# Reading side-chain swaps in a minibinder for a PIN domain

The target is a PIN domain-containing protein from Thermoprotei. Its site is a largely helical surface, where hydrophobic side chains and a tryptophan lie among charged residues.

Target sequence: MMWGEKRAVRRVVVDTSLLMCSVEIGRNVAELIAESIEGALEIIVPSVVLEELDRLAESRGRRGILARIARLQVEKLMWEGQCKMLEVEPLKHDADAAIIELAAELDAYLASADEELRRRARRLGVRVLAYRRASRSLE

Starting minibinder, 67 residues: SPVDIILALHKDPGNQEAIDAFEKALENDDSILEVFETFQEVLQEMIKNGSKDKEKLKEVFLERLLQ

Modelled complex:
């Protein structure tokens, strides 16, 4: 595979909802994405998503615990070289817009369990991978 | 133990028994959060330094808890 890492790289931007879902269902988010997209993957976590996880982690309930674990999953993936964080600045208090614009800029898929975010992304021409609870997969 | 819980979650973030144990430990006191945050700090340092040595990650984590 001397040129294998030069094959077409599929960029996938993930949001908070997908990261939380992956922990809740016990499925590695990189595996979820790899099952849905052919080729080498570059998973991208926008900085605003990590900030949201950090805010959720302040809760002492199970949702806050899941957010801490989701944050740790991202760090593990970064440590393993499977994802990277990109700094983005929220546009006028709209983190969702920043996420969509990053995906558009990178010509990336947006993978999300949040129907409203996916709908906005589609209207702006961003390709989406939708998490479906019934199949526990992205489509 | 808190250390065992955090190491299990690092190995498998979706480990439901470890998540349940984390939740139960937090009901008693905040020590599980301190252990978690210490591990997270060490992991973030490993990322920043480019180290992928799994044994060193665990070693530094345990050493920092003793301080």
């Amino acid at each position: 595979m001397m040129w294998g890492e030069k094959r077409a790289v599929r960029r996938v931007v993930v949001d908070t909802s997908l990261l939380m879902c992956s922990v809740e269902i016990g499925r590695n988010v990189a595996e979820l994405i790899a099952e849905s997209i052919e080729g080498a993957l570059e998973i991208i976590v926008p900085s605003v998503v990590l900030e949201e996880l950090d805010r959720l982690a302040e809760s002492r309930g199970r949702r806050g615990i899941l957010a801490r674990i989701a944050r740790l999953q991202v760090e593990k993936l970064m440590w393993e070289g499977q994802c990277k964080m990109l700094e983005v600045e929220p546009l006028k208090h709209d983190a969702d817009a920043a996420i969509i614009e990053l995906a558009a800029e990178l010509d990336a898929y947006l993978a999300s369990a949040d129907e409203e975010l996916r709908r906005r992304a589609r209207r702006l021409g961003v390709r989406v991978l939708a998490y479906r609870r019934a199949s526990r997969s992205l489509e | 133990s808190p250390v065992d819980i955090i190491l299990a979650l690092h190995k498998d973030p979706g480990n439901q028994e470890a998540i349940d144990a984390f939740e139960k430990a937090l009901e008693n006191d905040d020590s599980i959060l301190e252990v978690f945050e210490t591990f997270q700090e060490v992991l973030q340092e490993m990322i920043k330094n480019g180290s992928k040595d799994k044994e060193k990650l665990k070693e530094v984590f345990l050493e920092r808890l003793l301080q």

All structures and binding outcomes here are computational predictions, presumably reasonable but not measured. Each step makes one or two swaps in the template, the best binder so far, and is compared with it.

## Step 1: Asp30→Gln

What is the expected outcome of Asp30→Gln in the binder's third helix?

Binding is probably about the same. Asp30 forms a salt bridge with target Arg60, whereas neutral glutamine finds no steady partner, and binder Leu26 also loses hold of that arginine. These contacts appear dispensable. The template stays.

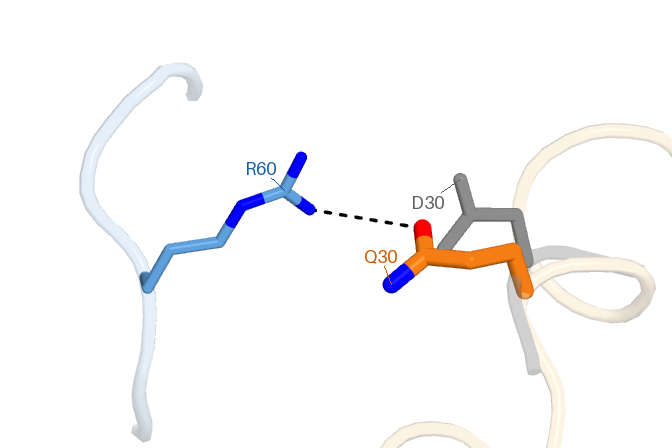
Asp30→Gln near target Arg60, with the old side chain gray, the new one orange and the target's residues blue. Dashes in these pictures mark polar contacts in a single prediction; only those that persist from model to model count as bonds in the text.

## Step 2: Phe22→Ala

If the budget covers only improved binders, does Phe22→Ala in the second helix qualify?

It doesn't; predicted binding goes down. Alanine still reaches target Ile65, but binder Glu23 no longer does. The large ring presumably covers this hydrophobic spot better than a methyl group can, and new contacts from binder Phe36 and Gln40 do not compensate.

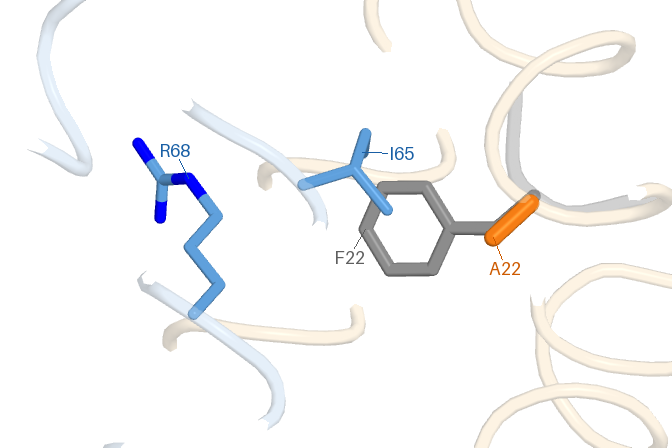
Phe22→Ala with target Ile65 and Arg68.

## Step 3: His10→Met and Glu23→Asp

What happens to binding with His10→Met in the first helix and Glu23→Asp in the second?

It likely stays put. Methionine lies against target Lys76 and Trp79 as histidine does, though the backbone hydrogen bond to Lys76 disappears. The shorter aspartate keeps the salt bridge to target Arg62 and the contact with Ile65. Both residues preserve much of their role, and neither swap is adopted.

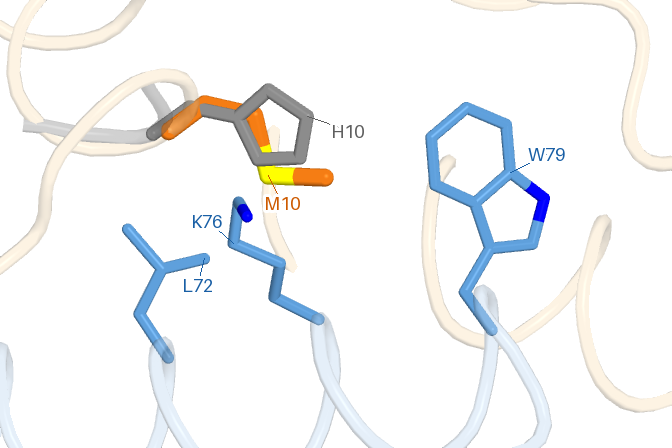
His10→Met with target Leu72, Lys76 and Trp79.

## Step 4: Asp20→Asn

Would ordering Asp20→Asn, in the second helix, give a better binder?

No, the prediction is an equivalent one. The salt bridge to target Arg62 becomes a hydrogen bond. A neutral polar partner seems sufficient here, perhaps because binder Glu23 still offers that arginine a negative charge. The template keeps Asp20.

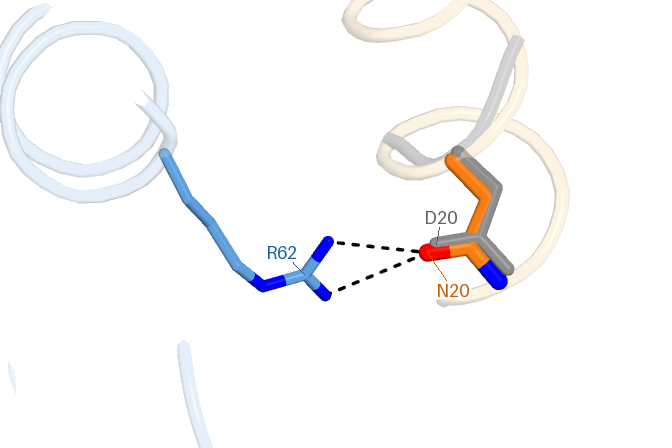
Asp20→Asn beside target Arg62.

## Step 5: Gln16→Met and Gln44→His

What outcome is expected from Gln16→Met in the second helix plus Gln44→His in the third?

Binding is probably much diminished. Gln16 hydrogen-bonds to the backbone of target Val23 and Glu24, while methionine merely rests against Glu24. His44 retains glutamine's hydrogen bond and packing with target Glu75. The lost backbone bonds are the likelier cause, although the paired swaps cannot be separated.

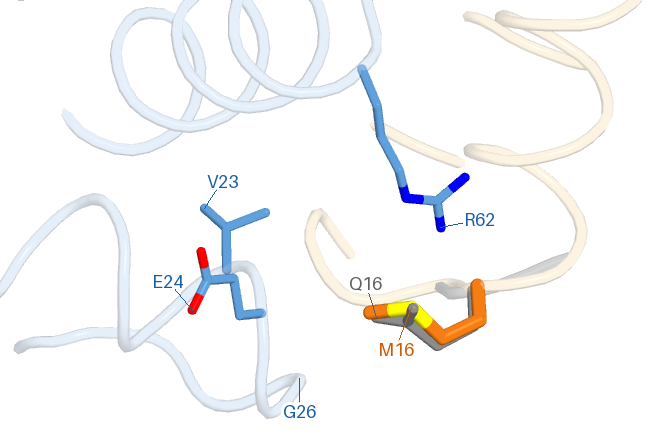
Gln16→Met with target Val23, Glu24, Gly26 and Arg62.

## Step 6: Pro13→Lys

Does Pro13→Lys, in the loop after the first helix, earn a place in an improvements-only budget?

It doesn't; modelled binding falls sharply. Proline sits against target Gln73, but lysine only grazes target Gly26. Hydrogen bonds also vanish from binder Lys11 to target Lys76, from Gln16 to target Val23, and from Leu26 to target Arg60. Such scattered losses suggest that the rigid proline shapes the loop and helps seat the whole binder.

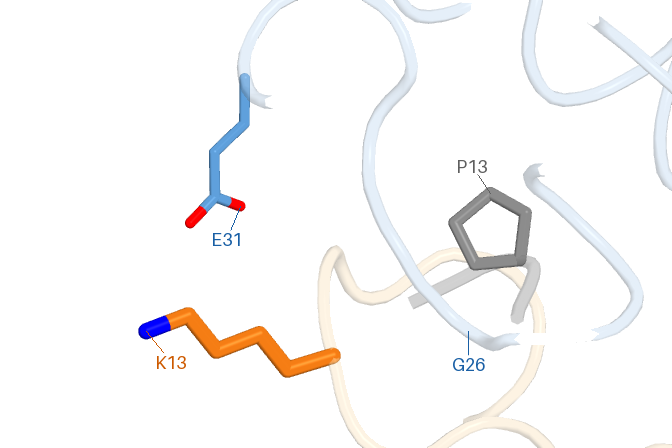
Pro13→Lys with target Gly26 and Glu31, the old binder laid onto the new pose.

## Step 7: Ile47→Gly

How does binding respond to Ile47→Gly in the third helix?

It likely goes down. Isoleucine nestles against target Glu75, Met78 and Trp79, whereas glycine hardly reaches even Trp79. Binder Gln40 loses its hold on Glu75 too. Removing the side chain probably leaves a hydrophobic patch uncovered, and glycine may also loosen the helix.

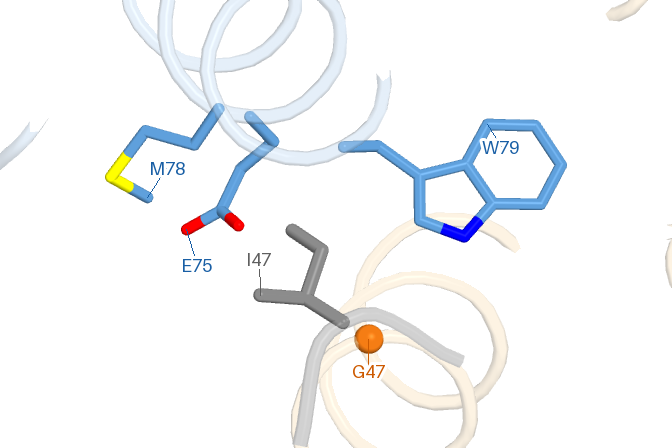
Ile47→Gly with target Glu75, Met78 and Trp79.

## Step 8: Asp20→Ala and Leu33→Met

Would combining Asp20→Ala with Leu33→Met, in the third helix, yield a better binder?

No, a far worse one is predicted. Alanine gives up the salt bridge to target Arg62 and makes no lasting contact, while methionine leans on target Arg68 as leucine does. Since asparagine is tolerated at 20, the trouble may be losing polar contact altogether, though Met33 could share the blame.

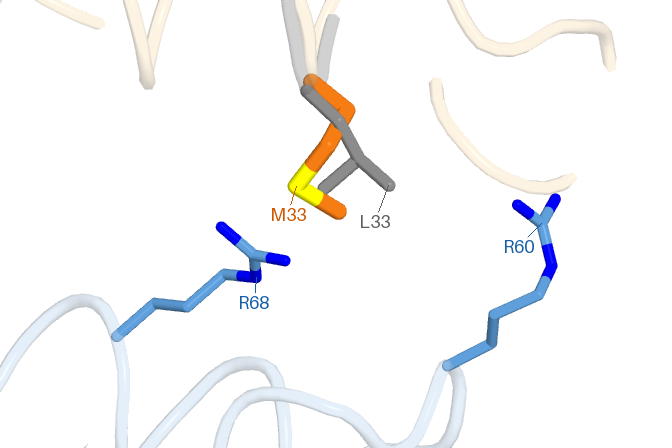
Leu33→Met with target Arg60 and Arg68.

## Step 9: Gly14→Val

What is the expected outcome of Gly14→Val in the binder's first loop?

Binding probably improves. Glycine only brushes target Val23 and Gly26, while valine fits against both and extends to Arg27 and Asn28. Binder Pro13 gains contact with target Lys76, and Gln16 with target Gly26. Filling the space beside this target loop apparently outweighs the contacts lost between binder Ile19 and target Leu66, and binder Leu26 and target Arg60. This variant becomes the template.

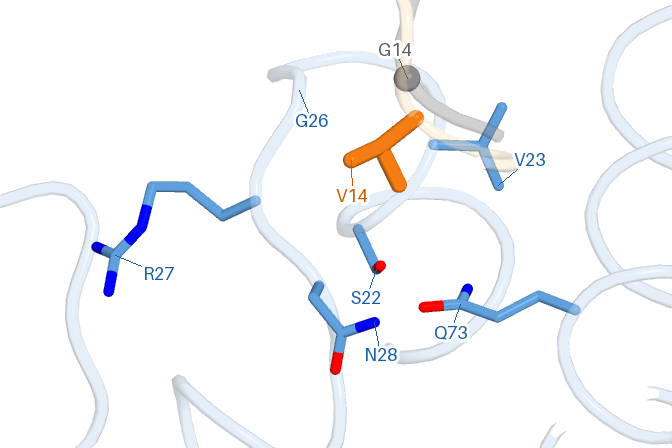
Gly14→Val with target Ser22, Val23, Gly26, Arg27, Asn28 and Gln73.

## Step 10: Glu37→Asp and Ser51→Asp

With funds only for gains in binding, do Glu37→Asp in the third helix and Ser51→Asp in the following loop qualify?

They do; predicted binding goes up. Asp37 keeps the salt bridge to target Arg68, and Asp51 keeps the backbone hydrogen bond to target Trp79. Elsewhere, binder Leu26 regains target Arg60 and binder Met46 meets Trp79. A subtle reseating may explain the gain, but neither swap can be credited alone. Both join Val14 in the template.

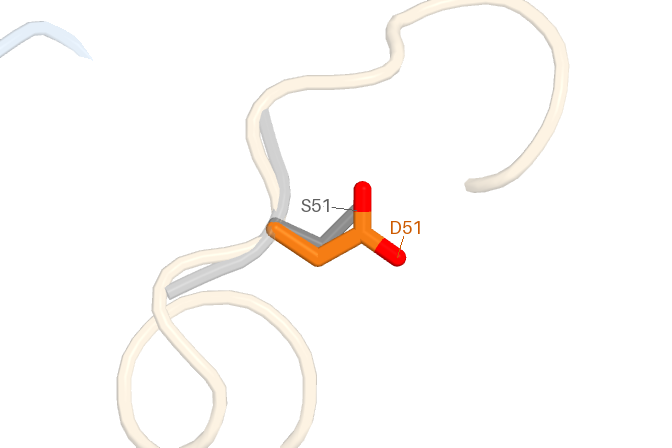
Ser51→Asp, with no target residue close enough to be drawn.

## Step 11: His10→Phe

What happens to binding in the His10→Phe variant?

It likely holds level. Phenylalanine preserves the backbone hydrogen bond to target Lys76 and the packing against Lys76 and Trp79, although binder Met46 slips off Trp79. Together with the methionine variant, this suggests that position 10 accepts various bulky side chains. His10 stays.

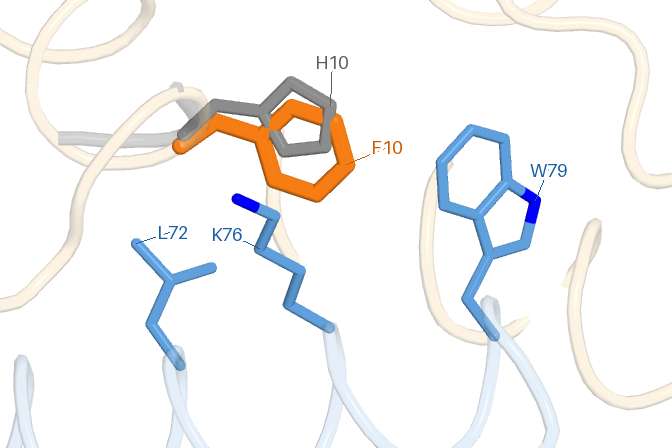
His10→Phe with target Leu72, Lys76 and Trp79.

## Step 12: Gln16→Met and Ile47→Thr

Would ordering Gln16→Met with Ile47→Thr improve on the template?

No, the binder is predicted to be worse. Methionine keeps contact with target Gly26 but drops the hydrogen bond to the backbone of target Val23. Threonine still touches target Met78 and Trp79 and hydrogen-bonds to Glu75, while binder Gln40 trades Glu75 for target Leu72. Either the missing amide at 16 or the smaller, more polar residue at 47 could be responsible.

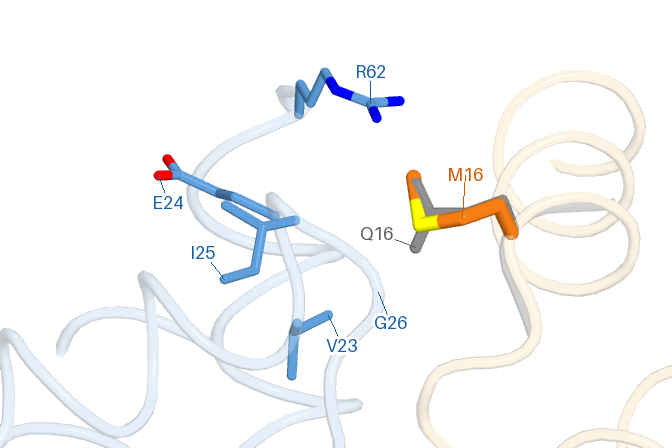
Gln16→Met with target Val23, Glu24, Ile25, Gly26 and Arg62.

## Step 13: Gln16→Arg

What outcome is expected from Gln16→Arg?

Binding is probably diminished. Arginine keeps neither the bond to target Val23 nor the contact with target Gly26. Binder His10 also loses its hydrogen bond to target Lys76, and binder Glu23 lies less closely against target Arg62. This lone swap supports the inference that glutamine's length and amide suit the target backbone here.

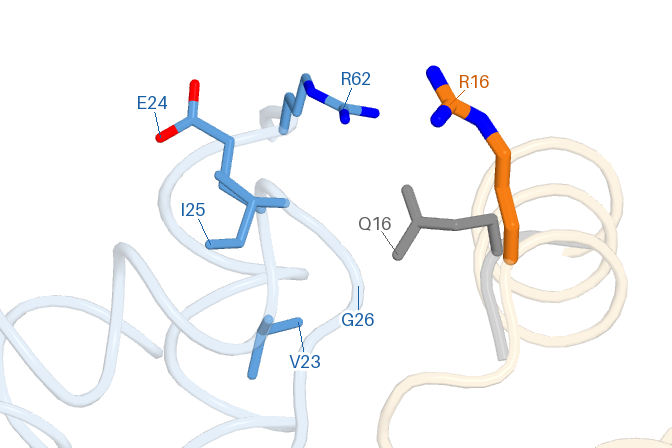
Gln16→Arg with target Val23, Glu24, Ile25, Gly26 and Arg62.

## Step 14: Leu33→Tyr and Leu43→Lys

If only improvements get funded, does Leu33→Tyr with Leu43→Lys, both in the third helix, qualify?

It doesn't; computed binding drops steeply. Tyrosine retains target Arg68 and adds Arg60. Lysine forms a salt bridge with target Glu75 but abandons leucine's packing against Glu75 and Trp79. Binder His10 leaves Trp79, and both it and Lys11 lose their bonds to target Lys76. A charge at 43 may disrupt the hydrophobic cluster around the tryptophan, though tyrosine's part is unresolved.

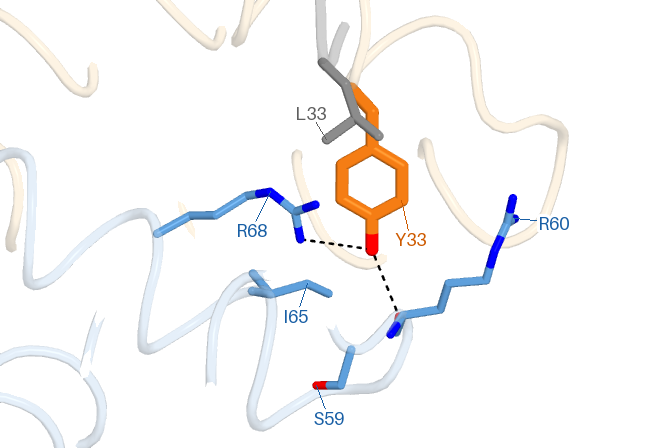
Leu33→Tyr with target Ser59, Arg60, Ile65 and Arg68.

## Step 15: Gln44→Asn

Where does binding go with Gln44→Asn?

It likely stays where it is. The shorter amide still hydrogen-bonds to target Glu75 but no longer lies against it, so that extra packing seems to matter little. The template keeps Gln44.

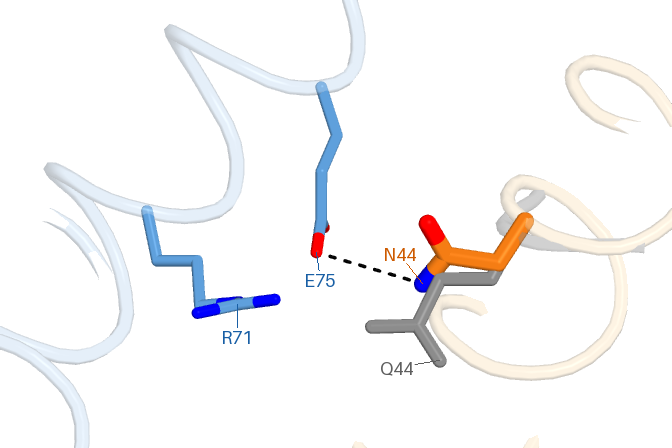
Gln44→Asn with target Arg71 and Glu75.

## Step 16: Val14→Ile and Leu43→Ala

Would Val14→Ile together with Leu43→Ala be a better binder to order?

No, the model expects a far worse one. Isoleucine matches valine's contacts with target Gly26, Arg27 and Asn28, but alanine loses target Glu75 and Trp79. Binder His10 and Lys11 again lose their bonds to target Lys76, and binder Asp20 its salt bridge to target Arg62. The resemblance to step 14 points toward Leu43, although neither step isolates it.

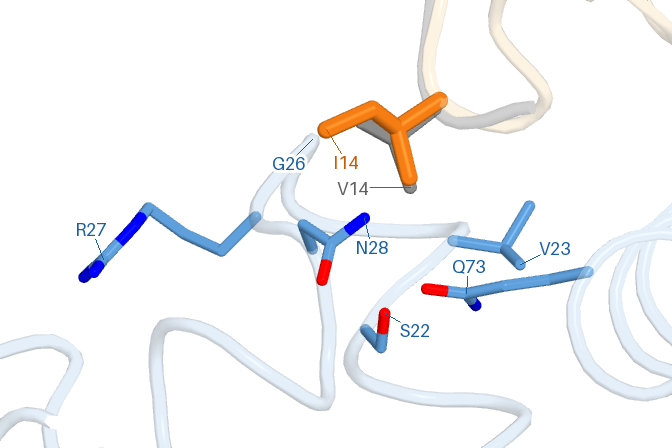
Val14→Ile with target Ser22, Val23, Gly26, Arg27, Asn28 and Gln73.

## Step 17: Lys54→Glu

What is the expected outcome of Lys54→Glu in the fourth helix?

Binding is probably little changed. Both side chains rest against target Trp79 despite their opposite charges, which suggests that the contact relies on their hydrocarbon stems. Lys54 stays.

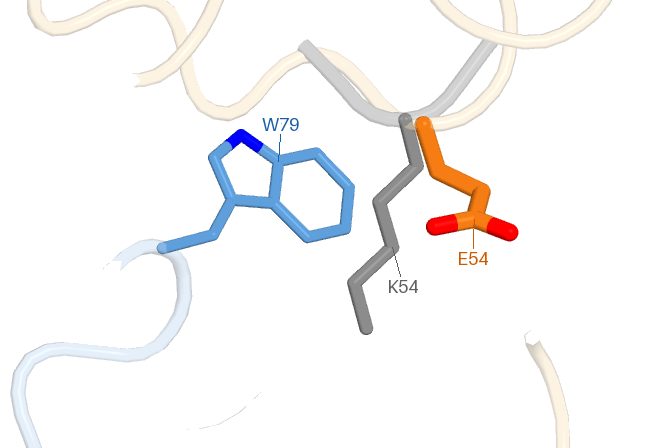
Lys54→Glu beside target Trp79.

## Step 18: Phe22→His and Lys52→Asp

On a budget reserved for improvements, does Phe22→His with Lys52→Asp, in the loop before the fourth helix, qualify?

It doesn't; binding is predicted to fall. Histidine still meets target Ile65. Lys52 only skims target Trp79 and Glu80, and aspartate skims just Trp79. Binder Phe36 gains target Ile69, while binder Glu23 loses packing against target Arg62. As with alanine, reduced hydrophobic cover at 22 is a plausible cause, but Asp52 may contribute.

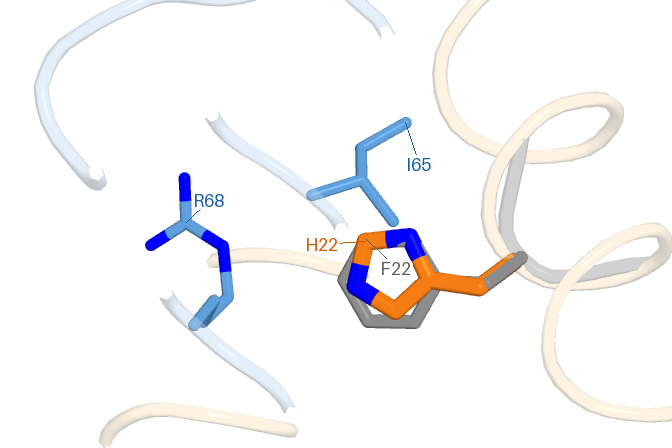
Phe22→His with target Ile65 and Arg68.

## The resulting design

The best design is the template from step 10, carrying Gly14→Val, Glu37→Asp and Ser51→Asp. It is predicted to bind better than the starting minibinder, with a confidently modelled interface.

Final sequence: SPVDIILALHKDPVNQEAIDAFEKALENDDSILEVFDTFQEVLQEMIKNGDKDKEKLKEVFLERLLQ

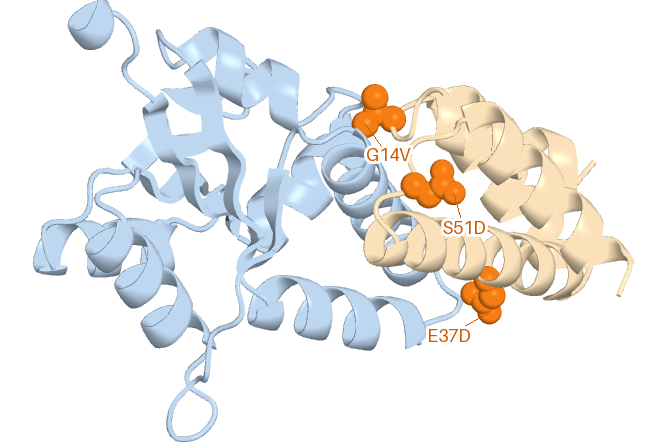
The whole final complex, with the target pale blue, the binder pale orange and side chains that differ from the start as orange spheres.

## What this target wants from a binder

The predictions favor hydrophobic cover along the target helix running from Ile65 to Trp79. Binder Phe22 covers Ile65, while Leu43 and Ile47 lie against Glu75 and Trp79. Variants that shrink these residues or make them polar all fare worse, with direct evidence at 22 and 47 and only paired swaps at 43. Binder Leu9, Ile19, Phe36 and Phe39 cover target Ile69 and Leu72 but are untested.

Around target residues 23 to 28, the predictions favor valine over glycine at binder position 14, rigid proline at 13, and glutamine at 16 to hydrogen-bond with the target backbone. They also favor Asp37 and Asp51 as a pair, with the acid at 37 facing target Arg68.

Other polar contacts look more forgiving. Binder position 20 accepts aspartate or asparagine opposite target Arg62, and 44 accepts either amide opposite target Glu75. Position 10 tolerates other bulky residues, 54 tolerates charge reversal, and the salt bridge from 30 appears optional.

The predictions argue against replacing Pro13 or Gln16, stripping polarity from position 20, or trading hydrophobic contact with target Trp79 for a new salt bridge.